A binder for this site on the chaperone DnaJ C-terminal domain-containing protein from Actinomycetes must settle against a stretch of β-strand crowded with arginines. Their tips are positively charged, their stems are largely hydrocarbon, and the backbone beneath them offers hydrogen bonds, so charge, packing and geometry all have to be reconciled in a small area.

The target sequence is: MRIRSHPQFRLDDRDVHVQVPVSPWEAALGATVPVPTPGGGTAKVTVPAGSSSGRRLRLRGEGMPNPRGASGDLYAELRIMVPPTLGERERELFEELAATSSFDPRRTR

The starting design, a 93-residue minibinder, is: GAPLSSAGRRARRERNVEEIIRLLEFVYGPNAPPNGALDVTAMEDLLREIGVSARQIERFERRLDRIDARPGLSDAQKLRLMKRELRRVAAAA

A model of the two together, with the target as the first chain:
Amino acid sequence: MRIRSHPQFRLDDRDVHVQVPVSPWEAALGATVPVPTPGGGTAKVTVPAGSSSGRRLRLRGEGMPNPRGASGDLYAELRIMVPPTLGERERELFEELAATSSFDPRRTR
Amino acid sequence: GAPLSSAGRRARRERNVEEIIRLLEFVYGPNAPPNGALDVTAMEDLLREIGVSARQIERFERRLDRIDARPGLSDAQKLRLMKRELRRVAAAA
């Protein structure tokens, strides 16, 4: 088992929690992304369109094995990451998006 | 914004229950993809929106886990039981 090669794993009994970095466009548009698993491989998970950081997706049976019962589950928690530097074209696209969008993530109800 | 009427609250409850059913179908339904995952955040938010308390949500999730762990049930059978539990928790809210 290769769980120690992924320090982001947190165990809760047989359930495994992992932070899964996603790009802003993967989160907004939806995507299928790889998620590391305790067995050392990966599973694929569908990121729903319109996801924000903190969204938890349960992959049934991908947690810690249990020879006496059902395996635990894997909980993938999404974390949106922006590029730390932008290329010239990426900057232009982000500027266009900022000019077009009315979204305000700090708006109080 | 305006506060919902009693009819509006009932309509929201039914809409949110249907949306949670679609989340469960994404995992257990006949058209579920092989990499389908339960969107736990969406399910919890939809339950909170109709007034289900955090403790009731936790109990509901434990019941879903127990159904999922039952040997000998097909995904279709699990889905049917999970829908029944969902309707019970939504009605109690």

Structures and binding effects alike are computed rather than measured, resting on a prediction model's judgement of each interface. Initially, binder residues 37 to 41, running from a loop into helix 2, lie along target residues 55 to 59, with backbone hydrogen bonds to Arg56 and Arg58. Acidic binder side chains pair with the surrounding arginines. Each round makes one or more swaps in the parent sequence, the best binder so far.

The first round assesses Y28E/A37M, whose predicted binding is far weaker than the starting design's. In helix 1, Tyr28 hydrogen-bonds to target Arg58 and packs on Arg60; glutamate offers only a salt bridge to Arg60. In the loop, Met37 extends alanine's contact with target Leu59 to Thr46 and Leu57. Added contacts evidently need not improve fit, though neither swap can be blamed alone.

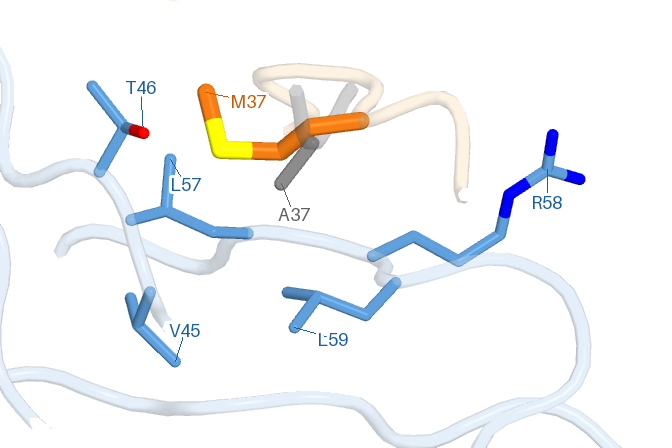
A37M beside target Thr46, Leu57 and Leu59, with the old side chain gray, the new one orange and target residues blue. In every panel, a dashed line is a polar contact in that particular model; the description keeps to bonds found in a majority of the models.

In this binder, V27M/L38F reduces predicted binding. Met27 in helix 1 rests against target Arg60 as valine does. Phe38 keeps the loop's backbone hydrogen bond to target Arg58 but loses leucine's packing there, perhaps because a rigid ring follows the arginine stem poorly.

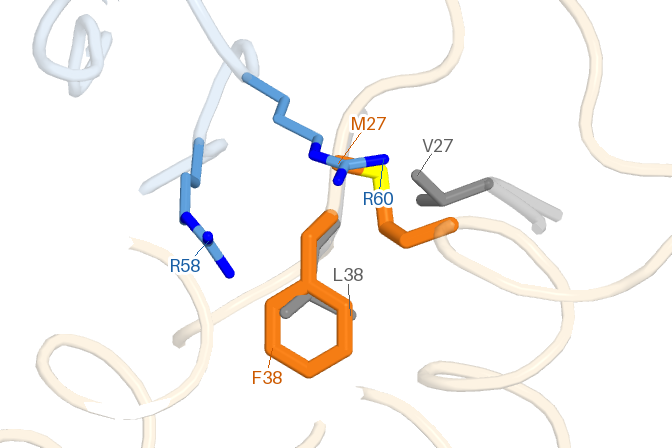
L38F and V27M with target Arg58 and Arg60.

The computed outcome of N35D/D39Q is a large loss. The variant cannot be placed reliably on the target, so its contacts are unknown. In the parent's loop, Asn35 touches target Lys44, while Asp39 lies against Arg55 and Leu57 and forms a salt bridge with Arg55. Neutral glutamine cannot supply that charge pairing, which may contribute.

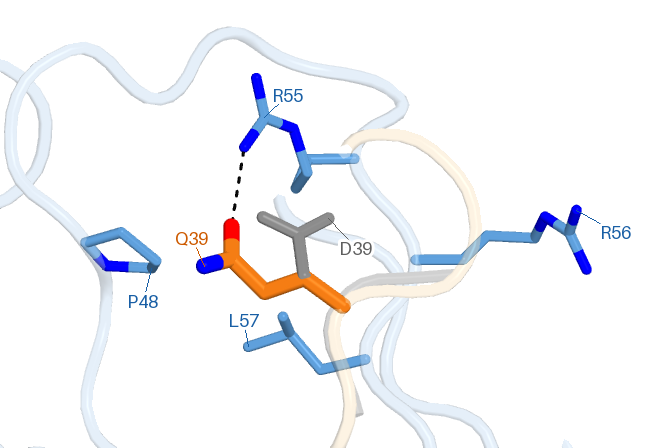
D39Q near target Arg55 and Leu57.

Modelling suggests that with Y28A/V40R/E44N the binder loses much of its affinity. No dependable pose emerges. The swaps remove the Tyr28 contacts, cancel the charge that pairs Glu44 with target Arg56, and put a cation where Val40 nestles against target Arg56 and Tyr75. Any of these could be costly.

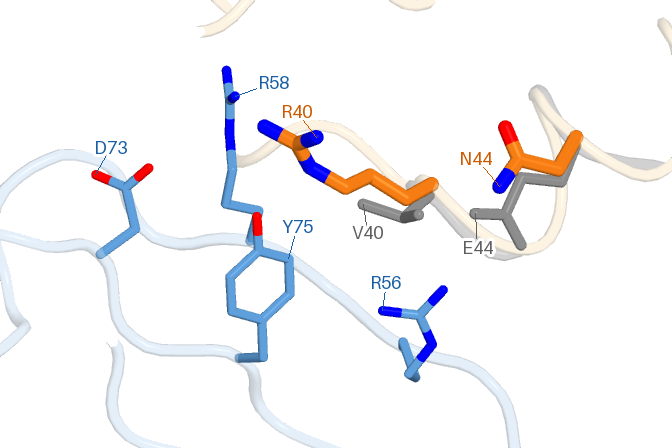
V40R and E44N, laid onto the earlier design's pose, with target Arg56, Arg58 and Tyr75.

The next variant, A42P/E44T, is predicted to underperform the parent sequence badly. Its position on the target is uncertain. Ala42 only grazes target Arg55, but proline lacks an amide hydrogen and could distort helix 2 beside the strand pairing. Threonine, meanwhile, cannot replace the Glu44 salt bridge to target Arg56.

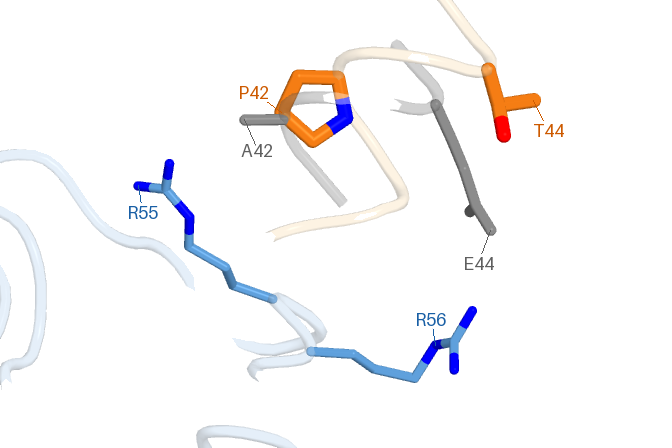
E44T and A42P near target Arg55 and Arg56.

For N35L, modelled binding is much weaker than the parent's. Both asparagine and leucine lean on target Lys44, so the contacts do not explain the drop. Asparagine may support a loop conformation that leucine adopts less readily.

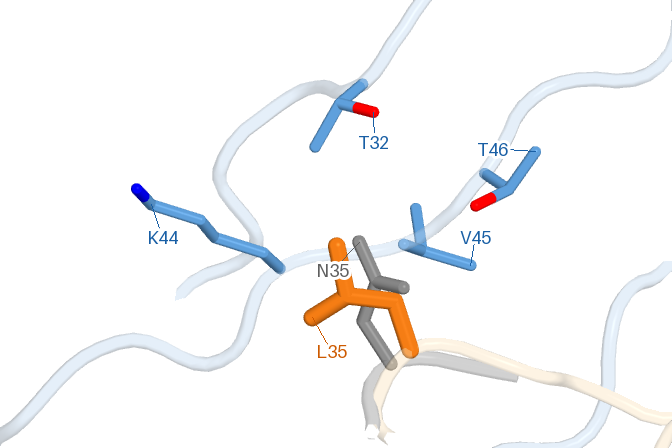
N35L near target Lys44, Val45 and Thr46.

The pair V27Y/T41D sharply reduces predicted binding. No convincing complex is found. Tyrosine adds bulk where Val27 meets target Arg60, and aspartate replaces Thr41, which packs on target Arg55 and hydrogen-bonds to the Arg56 backbone. Although an acid seems suited to arginines, it lacks threonine's methyl group and hydroxyl donor.

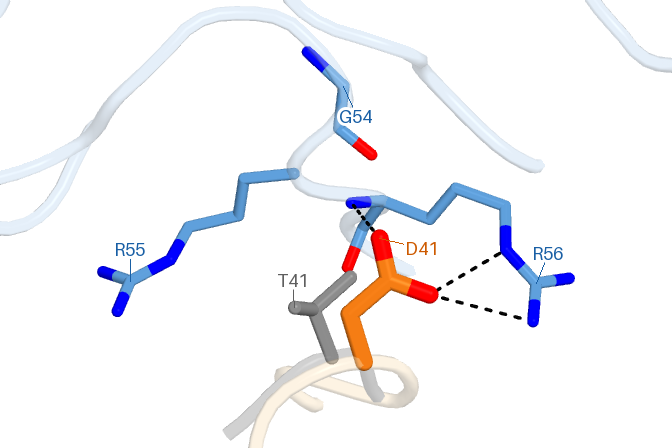
T41D beside target Gly54, Arg55 and Arg56.

The expected result of E44R/A69V is a loss of binding. Ala69 in helix 3 only brushes target Ala70, and valine makes no lasting contact. The likelier cause lies in helix 2, where the Glu44 salt bridge to target Arg56 gives way to two neighbouring positive charges.

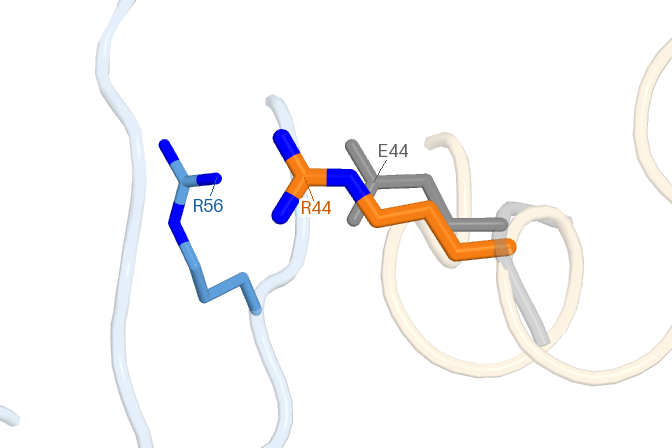
E44R with target Arg56.

With A37D/T41Q, the model suggests a steep fall in affinity. The binding pose is unresolved. Aspartate brings charge to where Ala37 meets the hydrophobic target Leu59, and the longer glutamine may be unable to reproduce Thr41's hydrogen bond to the target backbone.

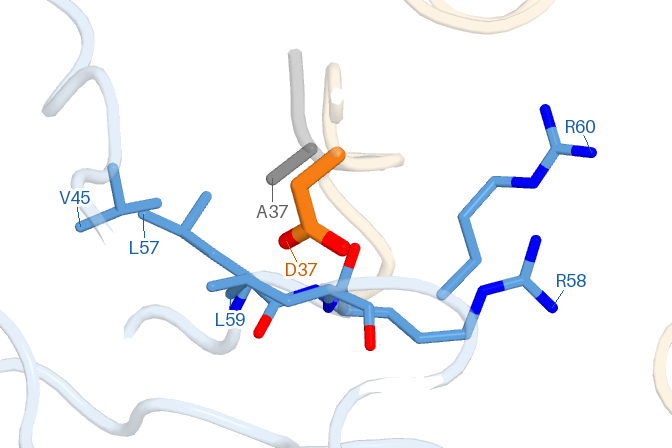
A37D, laid onto the earlier design's pose, near target Leu57, Arg58 and Leu59.

The L38R/D39Q/D65T variant falls far short of the parent sequence in prediction. It has no trustworthy pose. Two acids disappear, Asp39 opposite target Arg55 and helix 3's Asp65 opposite Arg58, while Leu38 becomes a cation. This combined shift toward positive charge plausibly suits the site poorly, but the individual effects are inseparable.

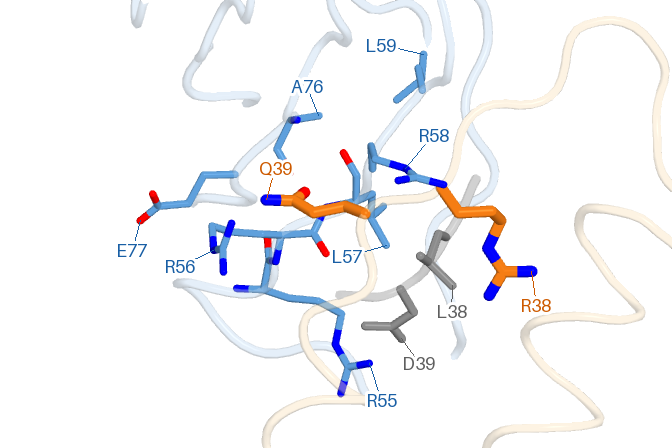
D39Q and L38R, laid onto the earlier design's pose, along target Arg55 to Leu59.

Binding of V27Q/T41D is computed to be far weaker than the parent's. Again the binder is not placed with confidence. Glutamine makes the contact with target Arg60 more polar, but the recurrence of T41D casts suspicion on losing threonine's packing and hydrogen bond, without isolating it.

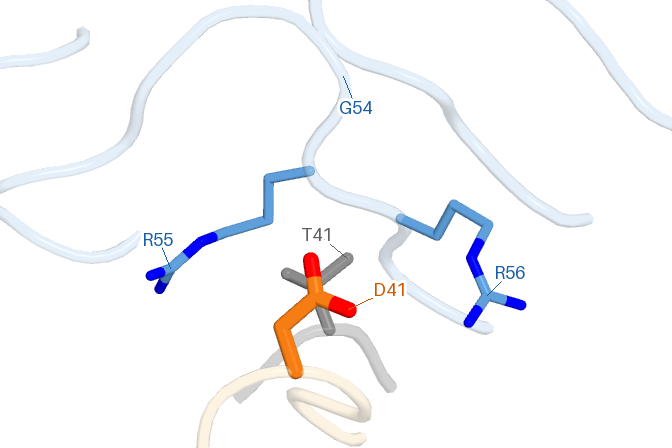
T41D with target Gly54, Arg55 and Arg56.

The single swap V40I boosts predicted binding. Isoleucine preserves the backbone hydrogen bond to target Arg56 and the packing on Arg56 and Tyr75, and also reaches Arg58. Its extra carbon probably fills space between the arginine stems while retaining valine's branched shape. This variant becomes the parent sequence.

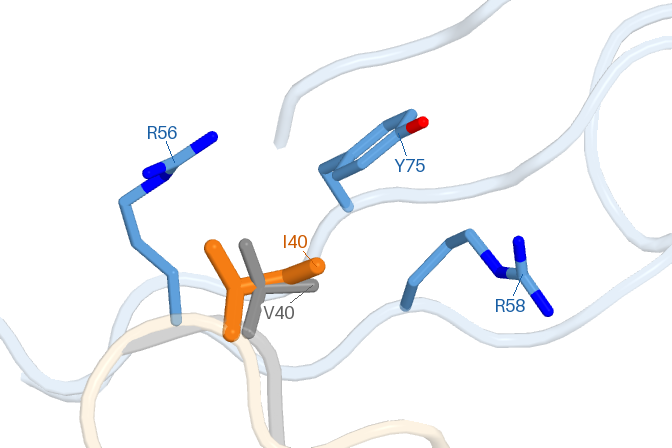
V40I among target Arg56, Arg58 and Tyr75.

For L38V, the modelled outcome is a large loss. Valine retains the backbone hydrogen bond and packing with target Arg58, and binder Ala37 even gains contact with target Leu57. The contacts leave this unexplained; a shorter side chain, branched next to the backbone, may suit the loop less well.

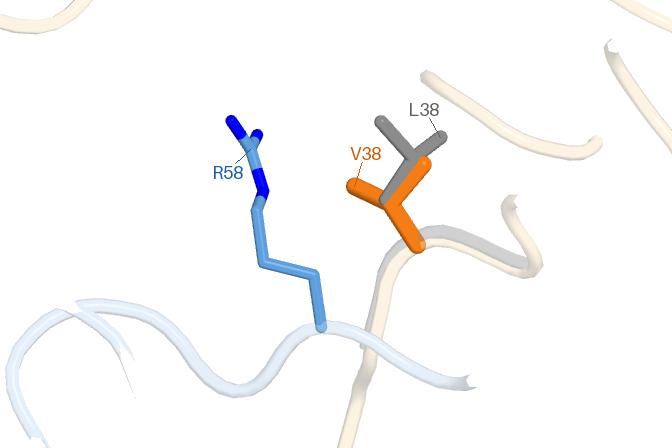
L38V against target Arg58.

Modelling indicates that N35P/L38Y costs the binder much of its affinity. No reliable arrangement is obtained. Asn35 now only skims target Lys44, but proline could constrain the loop, and tyrosine again puts a ring where Leu38 packs on target Arg58.

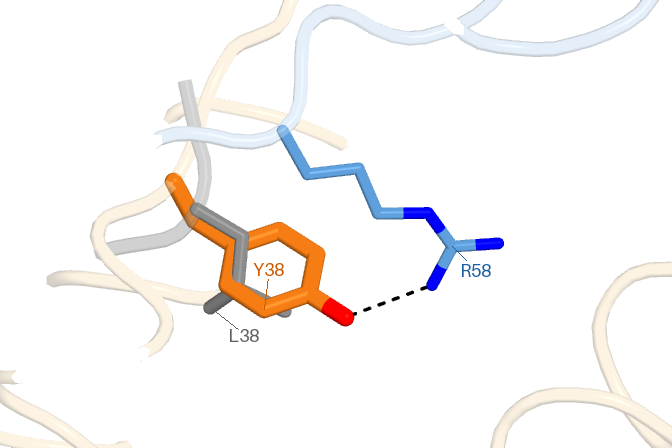
L38Y beside target Arg58.

The F26A/D65N variant is predicted to outperform the parent sequence. Phe26 in helix 1, initially against target Thr46, has no persistent contact in this parent, and neither does alanine. Asp65 by now only grazes target Arg58 and Tyr75, whereas Asn65 hydrogen-bonds to Arg58. That bond is the visible gain, though an indirect contribution from F26A remains possible. Both swaps are carried forward.

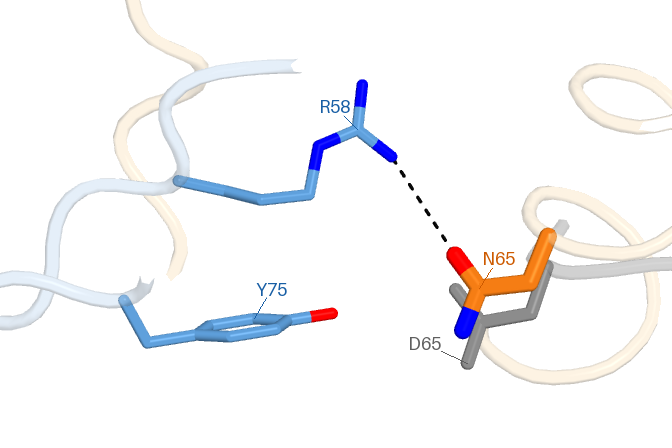
D65N with target Arg58 and Tyr75.

With P3S/V17I, computed binding is on par with the parent's. Neither position, one in the N-terminal loop and the other in helix 1, touches the target consistently before or after, which fits the neutral result. Neither swap is kept.

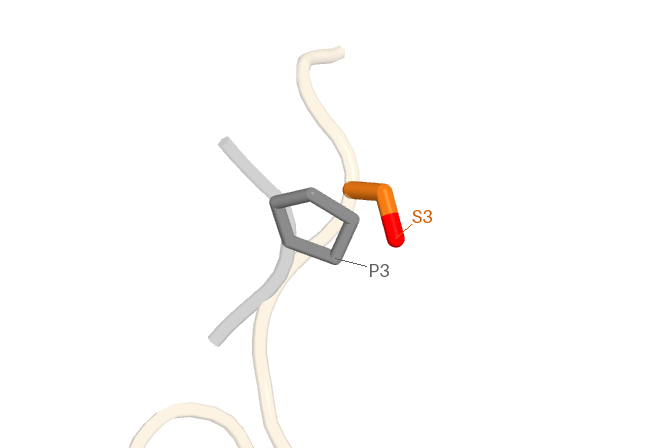
P3S, with no target residue close enough to be drawn.

Together, Y28H/L38R/D75E strengthen predicted binding. His28 gives up tyrosine's hydrogen bond to target Arg58 and scarcely reaches Arg60. Arg38 keeps the backbone bond and packing with target Arg58 despite their like charges, and Glu75 in helix 4 maintains the salt bridge to target Arg60. Elsewhere, binder Asn65 gains a hydrogen bond to target Tyr75, while binder Asp68 adds a salt bridge to Arg58 and is no longer close to the target's similarly charged Asp73. These adjustments may explain the gain, which no single swap can claim. All three enter the parent sequence.

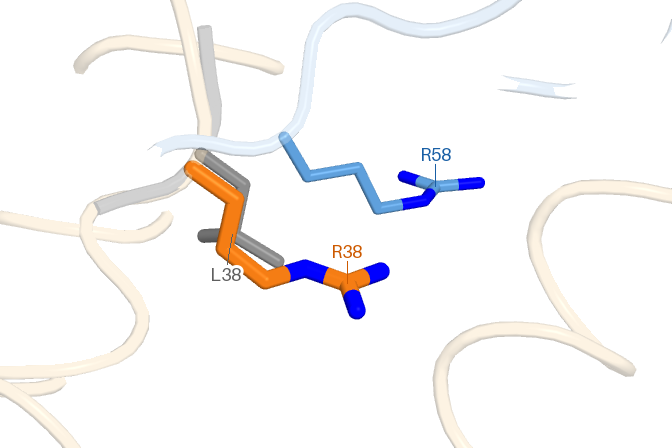
L38R alongside target Arg58.

The expected effect of the reversion N65D is a loss. Asn65 hydrogen-bonds to target Arg58 and Tyr75, whereas aspartate forms a salt bridge with Arg58 alone. This isolated comparison suggests that an amide, able both to donate and to accept hydrogen bonds, serves this spot better than another charge. Asparagine stays.

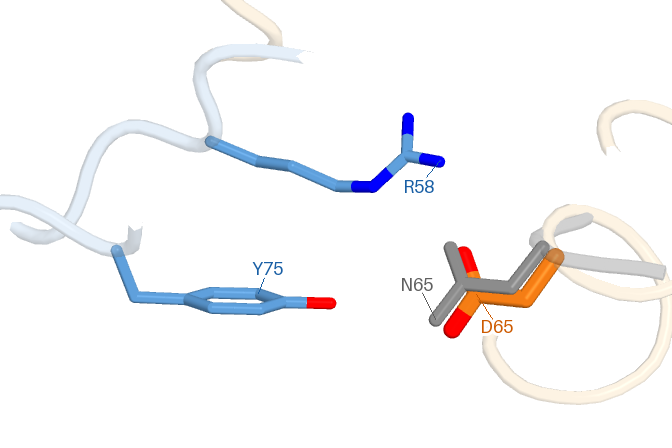
N65D with target Arg58 and Tyr75.

The best design therefore carries F26A/Y28H/L38R/V40I/D65N/D75E. It is predicted to bind far better than the starting design, with a confidently modelled interface.

Its sequence is: GAPLSSAGRRARRERNVEEIIRLLEAVHGPNAPPNGARDITAMEDLLREIGVSARQIERFERRLNRIDARPGLSEAQKLRLMKRELRRVAAAA

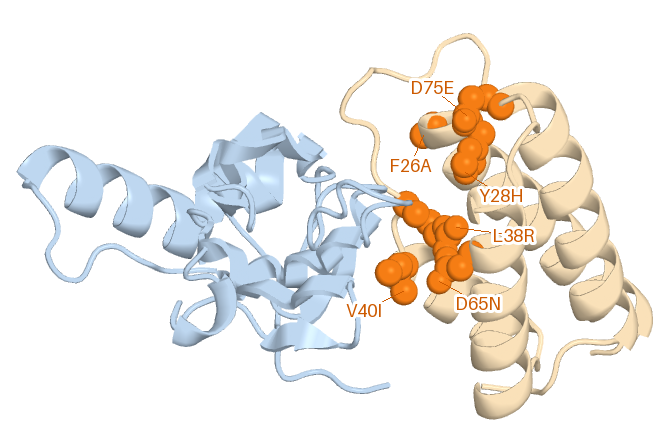
The whole final complex, with the target pale blue, the binder pale orange and side chains that differ from the start as orange spheres.

The predictions favor a binder whose residues 38 and 40 pair with the backbone of target Arg58 and Arg56. Position 40 benefits from isoleucine, packed against those arginines and Tyr75. Position 38 appears to need a long, flexible side chain, leucine or, in the final context, arginine; variants with valine or aromatic rings fare worse. Small Ala37 against target Leu59 and Thr41 bonded to the target backbone are worth retaining, although they are only ever changed alongside other residues. Asn35 is preferred to leucine despite its marginal contact.

Around this core, the models favor acids at binder position 39 for target Arg55, 44 for Arg56, 68 for Arg58 and Arg60, and 75 for Arg60, but neutral asparagine at 65 to link Arg58 and Tyr75. They caution against removing the acids at 39 and 44, placing proline in or beside the pairing segment, or assuming that every added carboxylate will help against an arginine-rich surface.